A protein surface that mixes charged and nonpolar side chains sets a binder two chemical tasks: it must cover the nonpolar groups closely, and it must replace the water it strips from the polar ones with suitable partners. The site considered here, on an AlpA family phage regulatory protein from Pseudomonadaceae, posed this problem across helices, strands and loops. The binder was a nanobody (VHH) of 120 residues. All structures and outcomes below were computed, and none was tested by experiment.

Target sequence: MTDLSIHRAKGAVEVRLVRIQELLDLTGLSRSSAHRLMKSDATFPKPVKLSDSKARNAPVAFVLSEVQAWIQGRIEAREEGR

Starting nanobody sequence: QVQLVESGGGLVQPGGSLRLSCAASGFTVSDISMSWVRQAPGEGFEWVSSIDTGGNIYDGDSAKGRFTTSRDDAKNTLYLQMSNLQPEDTGVYYCATLDEYEGRNFIDSWGQGTQVTVSS

Computed backbone of the complex, before any changes:
Amino acid sequence: MTDLSIHRAKGAVEVRLVRIQELLDLTGLSRSSAHRLMKSDATFPKPVKLSDSKARNAPVAFVLSEVQAWIQGRIEAREEGR
Amino acid sequence: QVQLVESGGGLVQPGGSLRLSCAASGFTVSDISMSWVRQAPGEGFEWVSSIDTGGNIYDGDSAKGRFTTSRDDAKNTLYLQMSNLQPEDTGVYYCATLDEYEGRNFIDSWGQGTQVTVSS
Repeated sequence: MTDLSIHRAKGAVEVRLVRIQELLDLTGLSRSSAHRLMKSDATFPKPVKLSDSKARNAPVAFVLSEVQAWIQGRIEAREEGR
Repeated sequence: QVQLVESGGGLVQPGGSLRLSCAASGFTVSDISMSWVRQAPGEGFEWVSSIDTGGNIYDGDSAKGRFTTSRDDAKNTLYLQMSNLQPEDTGVYYCATLDEYEGRNFIDSWGQGTQVTVSS
């Protein structure tokens, strides 16, 4: 399976996009829970459009590092007793 | 098990044409919205074109006036006919299935991609 690794502009950090199923696998969330969190949790990764245009039909995906950061935030909250 | 295999890429001179194919298995192409996306070297992914289950075509800015998406249900295959290709069209072209939820089209499955190179 080909990884979606992207290099941003010159001097950029590597950014990897992930499909929604990969987000579900990484987080352990159900599809419905992930969609609910996208609406209700300001810290949850927001989908990224694969277009700069305002086209509502442009496909979306997630940034892997943002998914990983959200998971890390859940771990840290647990360690703080929250 | 959804599988997508892109083909038809190659080396072409500026102004040239190519037709990309996306052979699908594990689902019927008319049952799922699908998309073409591309990635140029050192760039992010760019939406090219999509087709929904009703057969409606939606084009990104790069496709308007030059590229045509179509679907052959008998062959279970999605096509991208590209014309008037320019060097900036160089990249790996992927076909993808879309998981539509509340007006957004989430990338679900994609193939290995096919390389298109436009160079004199």

Residues are numbered sequentially along each chain, without an antibody numbering scheme. The nanobody met the target through its third complementarity-determining loop (CDR3), with further contacts from CDR2 and the framework. Every mutation was made in the nanobody, on the best design so far.

The first variant, Asp99Gly, removed a CDR3 carboxylate that formed a salt bridge with Arg31, on a target helix. Predicted affinity was compromised. The variant could not be placed reliably on the target, so its contacts were unknown. Glycine offers no partner for arginine and also makes a backbone more flexible, and either change could have been responsible.

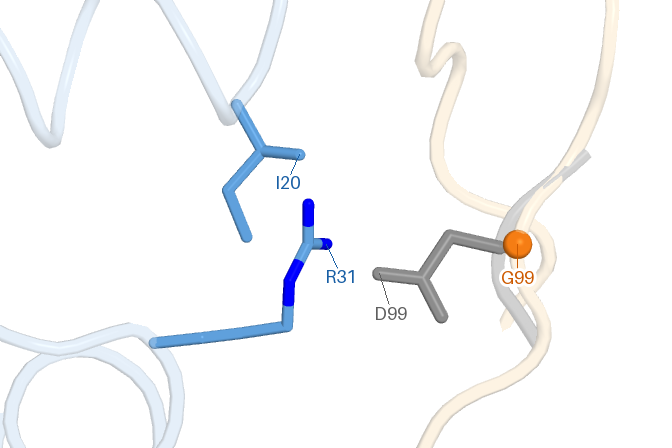
Close-up of Asp99Gly near target Ile20 and Arg31, with the old side chain in gray, the new one in orange and target residues in blue. Here and below, any dashes link polar atoms that lie close in one sampled model; some don't hold up in repeat predictions, and the text doesn't count them.

Ile107Arg changed a CDR3 residue whose side chain lay against target Leu50 and Pro59 and whose backbone was hydrogen-bonded to that of target Val60. In the prediction, the binder bearing it fell far short of the starting design. No dependable binding arrangement emerged. A charged guanidinium group is costly to remove from water, and these nonpolar neighbors probably offered little in return.

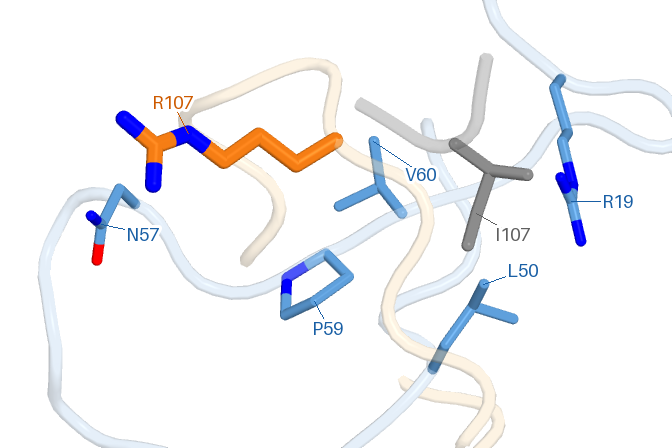
Ile107Arg with target Arg19, Leu50, Asn57, Pro59 and Val60.

In CDR1, Ser35Asn enlarged a side chain that only grazed target Pro59. With this mutation installed, the nanobody was predicted to be an inferior binder. Its position on the target became uncertain. The amide may have needed more room than the hydroxyl, but so faint an original contact did not explain the loss.

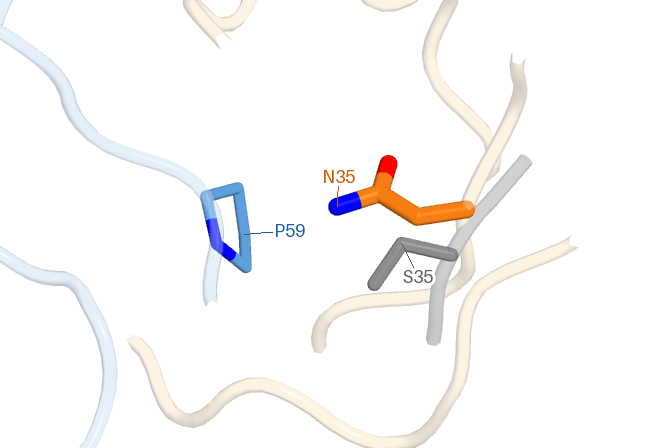
Ser35Asn beside target Pro59.

Tyr101Leu replaced a CDR3 ring that rested against His35, on a target helix. With leucine present, the binder's hold was expected to loosen. The modelled complex was too uncertain to supply new contacts. Leucine is hydrophobic but has neither a flat face nor a hydroxyl, so hydrophobicity alone seemed insufficient here.

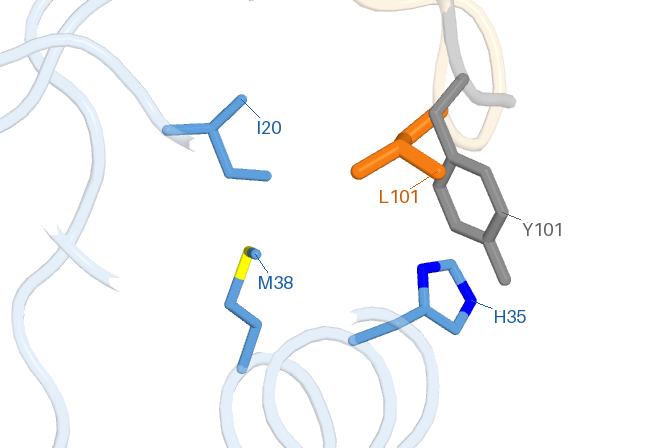
Tyr101Leu with target Ile20, His35 and Met38.

Phe106Tyr added a hydroxyl to a CDR3 ring nestled among target Ile20, His35, Met38, Pro47, Val60 and Phe62. It seemed to leave predicted affinity about where it was. Tyrosine kept all those neighbors, although the nanobody's framework residues Phe45 and Trp110 lost touch with target Leu4. This largely nonpolar pocket apparently accommodated the hydroxyl without rewarding it, and the starting design was retained.

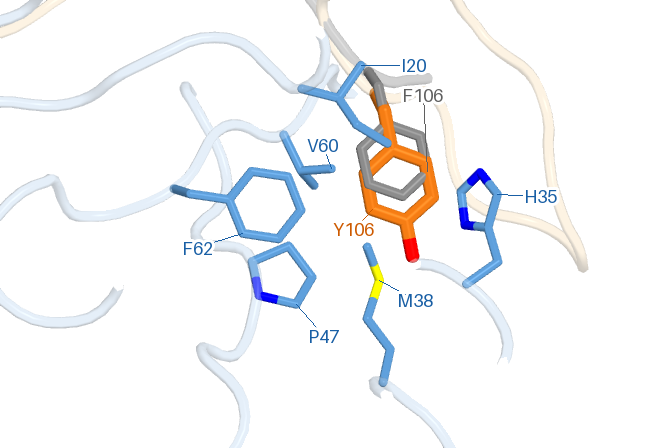
Phe106Tyr among target Ile20, His35, Met38, Pro47, Val60 and Phe62.

Ile107Gln put a neutral amide in place of the hydrocarbon that contacted target Leu50 and Pro59. Binding was expected to decrease sharply relative to the best design so far. As with arginine, no trustworthy complex was obtained. Since glutamine is uncharged, the two results together suggested that the position disfavored polar side chains more generally.

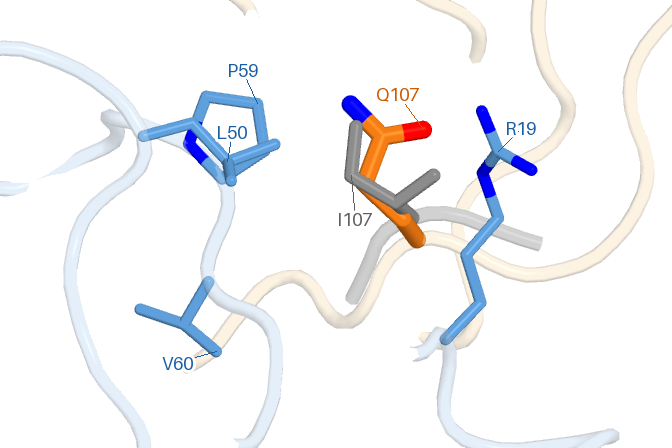
Ile107Gln with target Arg19, Leu50, Pro59 and Val60.

Gly103Trp introduced a large ring at a CDR3 position that had merely brushed Arg56, in a target loop. Computed affinity was reduced, and the variant had no well-defined placement. Glycine can adopt backbone angles that other residues find strained, so the indole may have disturbed the loop's shape or simply lacked room.

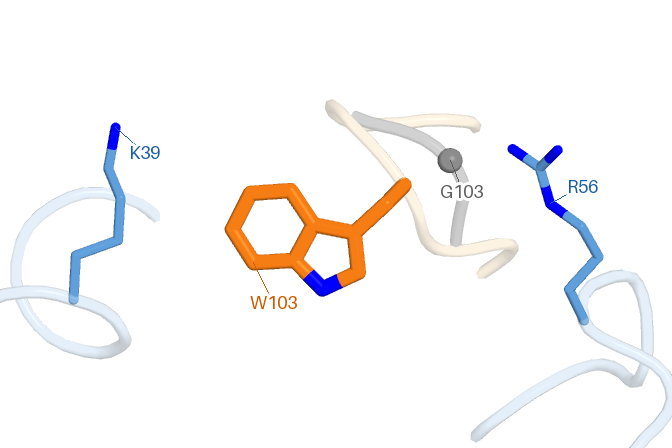
Gly103Trp with target Lys39 and Arg56.

Phe106Asn exchanged the ring surrounded by target Ile20, His35, Met38, Pro47, Val60 and Phe62 for a short amide. The binder bearing it was predicted to underperform the best design so far by a wide margin. Its contacts could not be assigned with confidence. Asparagine would probably leave much of the pocket empty while bringing polar atoms into it, whereas tyrosine had preserved the ring.

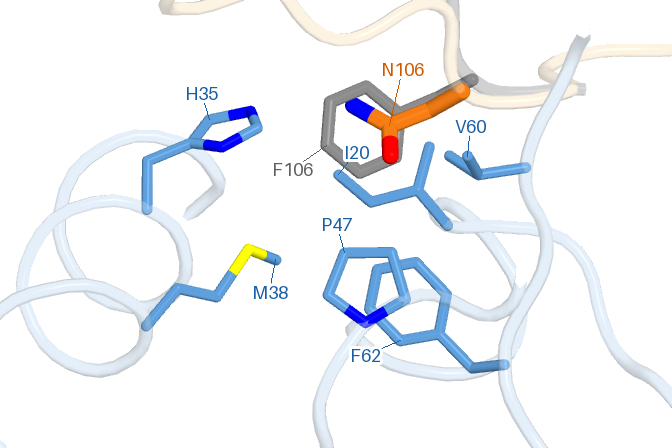
Phe106Asn among target Ile20, His35, Met38, Pro47, Val60 and Phe62.

Gly103Ile placed a branched aliphatic side chain where glycine had skimmed target Arg56. So modified, the nanobody was predicted to be a poorer binder, again without a settled position on the target. Two differently shaped side chains had now given the same result, which suggested that glycine mattered for the loop's conformation or for the space it left free.

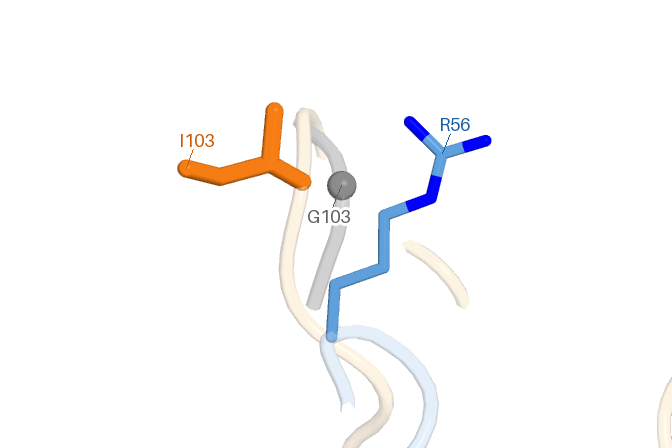
Gly103Ile beside target Arg56.

In CDR2, Tyr58His substituted a smaller ring for one that leaned on Asn57, in a target loop. With histidine present, the binder's grip was expected to hold about steady. The imidazole kept the contact and added a hydrogen bond to the same asparagine. Such a bond may only replace one previously made with water, which could explain the lack of gain. The mutation was not carried forward.

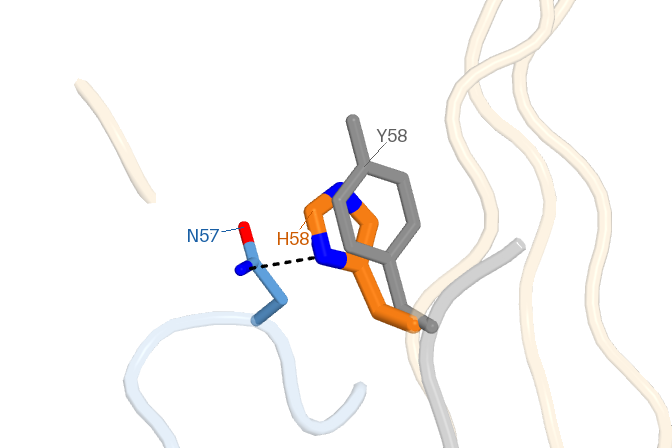
Tyr58His beside target Asn57.

Arg104Trp replaced a flexible, charged CDR3 side chain that lay against target Pro47. It appeared to leave predicted affinity much higher, and this variant became the best design so far. Tryptophan kept the Pro47 contact and also reached target Val60. Elsewhere, the nanobody's Asp99 and Asp108 both came against target Ile20, and Asp99 gained a hydrogen bond to target His35. Phe106 of the nanobody lost its contact with that histidine, and Asp108 lost a backbone hydrogen bond to target Arg19. A broad, rigid indole probably covered proline and valine better than arginine could, and it seemed to let the rest of the loop settle differently. Removing a positive charge near a site rich in arginine and lysine may also have helped.

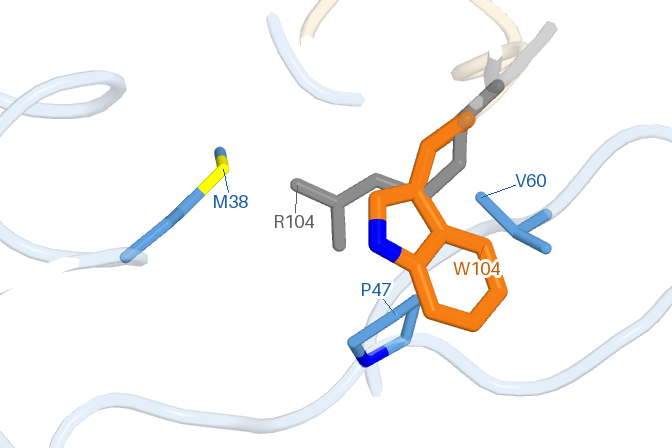
Arg104Trp with target Met38, Pro47 and Val60.

Phe106Tyr was then made alongside Trp104, in a design where the phenylalanine touched target Ile20, Met38, Pro47, Val60 and Phe62. Binding was expected to decrease relative to this new best design. Tyrosine lost the Ile20 contact. The nanobody's Trp104 reached target Lys49, but its Asp99 and Glu102 no longer lay as closely against target Arg31 and Lys39, respectively. The resettled loop may have had less room for a hydroxyl. A mutation that was neutral in one background thus carried a predicted cost in another.

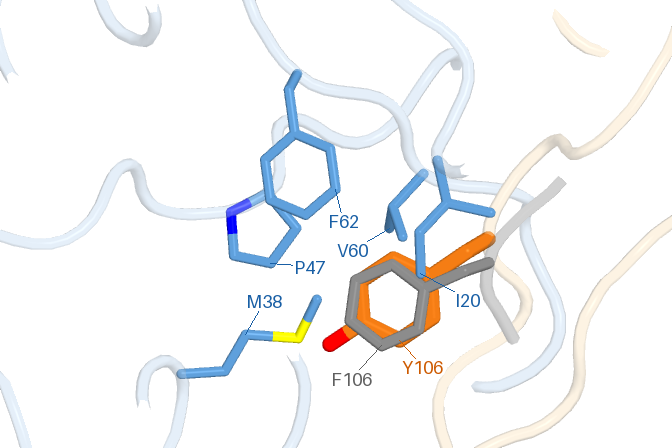
Phe106Tyr with target Ile20, Met38, Pro47, Val60 and Phe62.

Tyr58His was also repeated in the Trp104 design, where the tyrosine still contacted target Asn57. Predicted affinity was essentially unaltered. Histidine again touched and hydrogen-bonded to the asparagine, and the nanobody's Leu98 gained a contact with target Pro59. Either ring appeared adequate in both backgrounds, and tyrosine was kept.

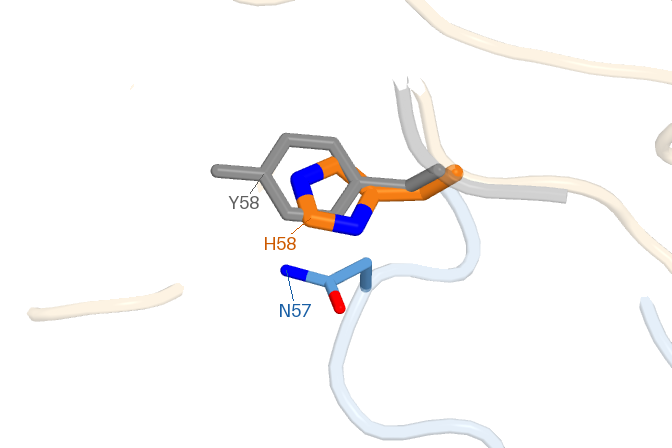
Tyr58His and target Asn57.

Phe106Trp enlarged the ring held among target Ile20, Met38, Pro47, Val60 and Phe62. The resulting binder was computed to perform far worse than the best design so far. Tryptophan retained all these neighbors and added target Ala61, while the nanobody's Asp99 lost its close packing with target Arg31. The contacts alone did not account for so large a decline. Taken with the tyrosine and asparagine variants, however, the result suggested a pocket suited to a plain phenyl ring.

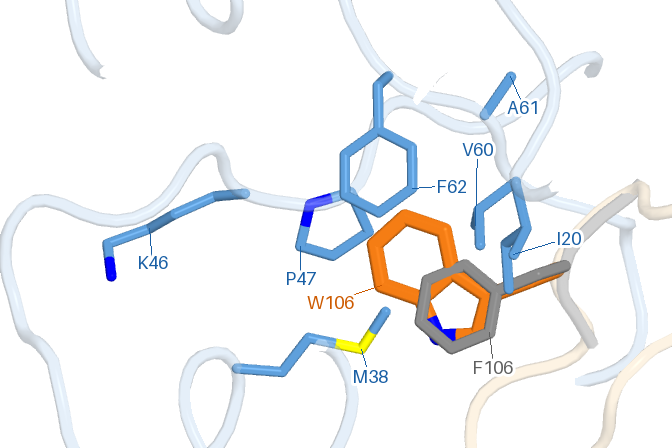
Phe106Trp with target Ile20, Met38, Lys46, Pro47, Val60, Ala61 and Phe62.

Asp108Lys reversed the charge of a CDR3 residue that, in the Trp104 design, touched target Ile20 and formed a salt bridge with target Arg31. With lysine installed, the nanobody was predicted to be a greatly inferior binder. Both interactions disappeared, and the new residue made only a backbone hydrogen bond to target Arg19. The nanobody's Asp99 also lost its packing against target Ile20 and Arg31 and its hydrogen bond to target His35. A positive charge near Arg31 probably turned attraction into repulsion and unsettled the neighboring aspartate.

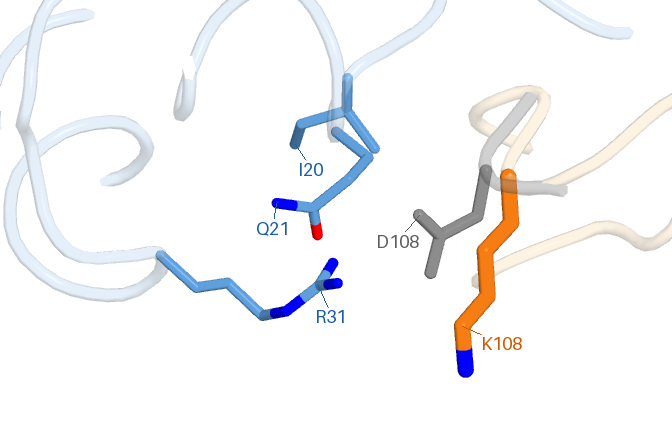
Asp108Lys with target Ile20, Gln21 and Arg31.

Asp99Gly was made again, now that the aspartate lay against target Ile20 and Arg31, paired with the arginine's charge and hydrogen-bonded to target His35. With glycine in its place, the binder's hold was expected to loosen greatly. No reliable complex could be modelled. The penalty was larger than in the starting design, consistent with the aspartate having taken on more interactions.

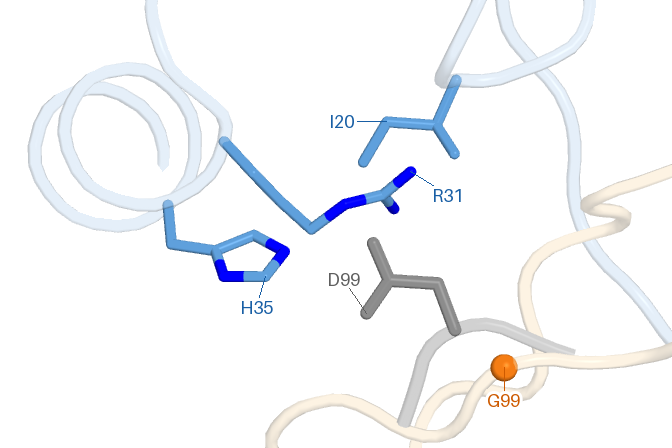
Asp99Gly with target Ile20, Arg31 and His35.

Tyr101Thr shortened a side chain that by this stage spanned target His35 and Lys39. It seemed to leave predicted affinity much lower. Threonine still touched His35 but lost Lys39. The nanobody's Phe106 regained its contact with target His35, while Asp99 and Asp108 drew away from target Ile20, and Asp99 packed less closely on target Arg31. Neither leucine's hydrocarbon nor threonine's hydroxyl had substituted for tyrosine, so the reach and flat face of the ring probably mattered.

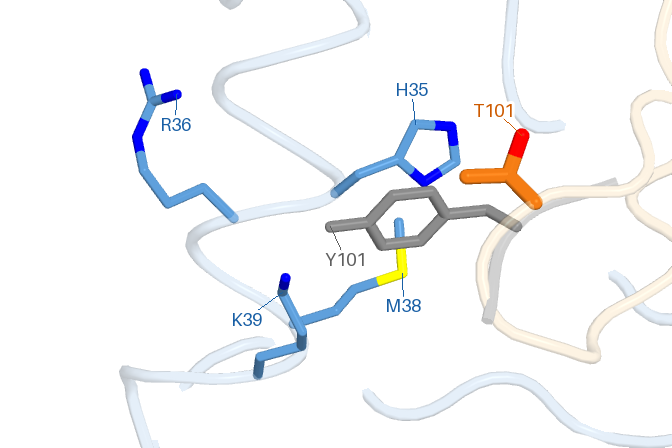
Tyr101Thr with target His35, Arg36, Met38 and Lys39.

Ile107Leu moved the branch point of a side chain that now contacted target Arg19, Leu50 and Pro59, at a position whose backbone was hydrogen-bonded to the backbones of target Ile20 and Val60. Binding was expected to increase relative to the best design so far, and the mutation was kept. Leucine had the same partners and backbone bonds, so the contacts did not explain the gain. Unlike arginine and glutamine, it preserved the position's nonpolar character, and its shape may have fitted more comfortably than that of isoleucine.

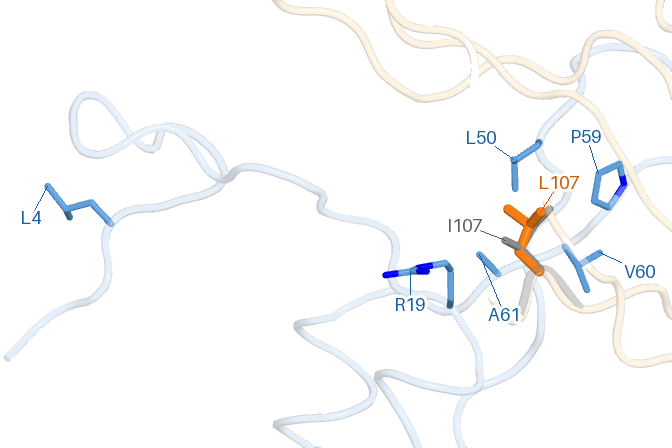
Ile107Leu with target Leu4, Arg19, Leu50, Pro59, Val60 and Ala61.

The best design overall was therefore Arg104Trp/Ile107Leu. It was predicted to bind far better than the starting nanobody, and its interface was modelled with confidence.

Final nanobody sequence: QVQLVESGGGLVQPGGSLRLSCAASGFTVSDISMSWVRQAPGEGFEWVSSIDTGGNIYDGDSAKGRFTTSRDDAKNTLYLQMSNLQPEDTGVYYCATLDEYEGWNFLDSWGQGTQVTVSS

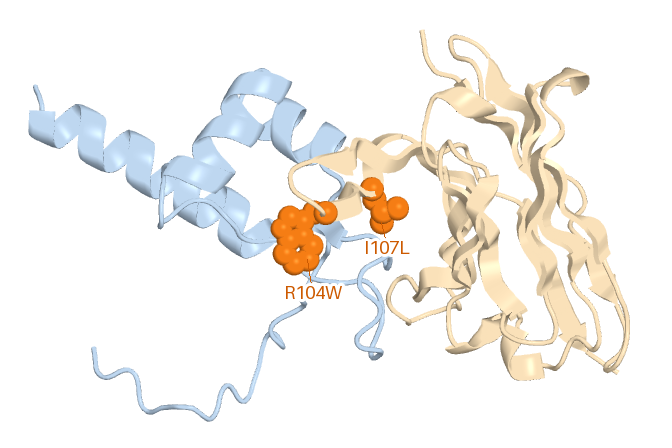
The whole final complex, with the target in pale blue, the binder in pale orange and the side chains that differ from the start as orange spheres.

Against this target, the predictions favored a CDR3 that combined closely fitted nonpolar residues with well-placed acidic ones. The nonpolar group consisted of Trp104 over target Pro47 and Val60, Phe106 among target Ile20, Met38, Pro47, Val60 and Phe62, and Leu107 against target Arg19, Leu50 and Pro59. Backbone hydrogen bonds tied binder Asn105 and Leu107 to the target strand at Val60. On the helical side, the predictions favored aspartates at binder positions 99 and 108 facing target Arg31, and tyrosine at 101 along target His35 and Lys39. The binder's Glu102 paired with target Lys39 and its framework Trp47 covered the target loop around Leu50 and Pro59, although neither was tested by mutation. Binder position 58 accepted tyrosine or histidine about equally.

The predictions disfavored polar or charged side chains at binder position 107, a smaller, larger or more polar replacement for Phe106, nonaromatic residues at 101, loss of the carboxylate at 99 and a positive charge at 108. They also favored leaving the binder's Gly103 and Ser35 small, even though these residues made little direct contact with the target.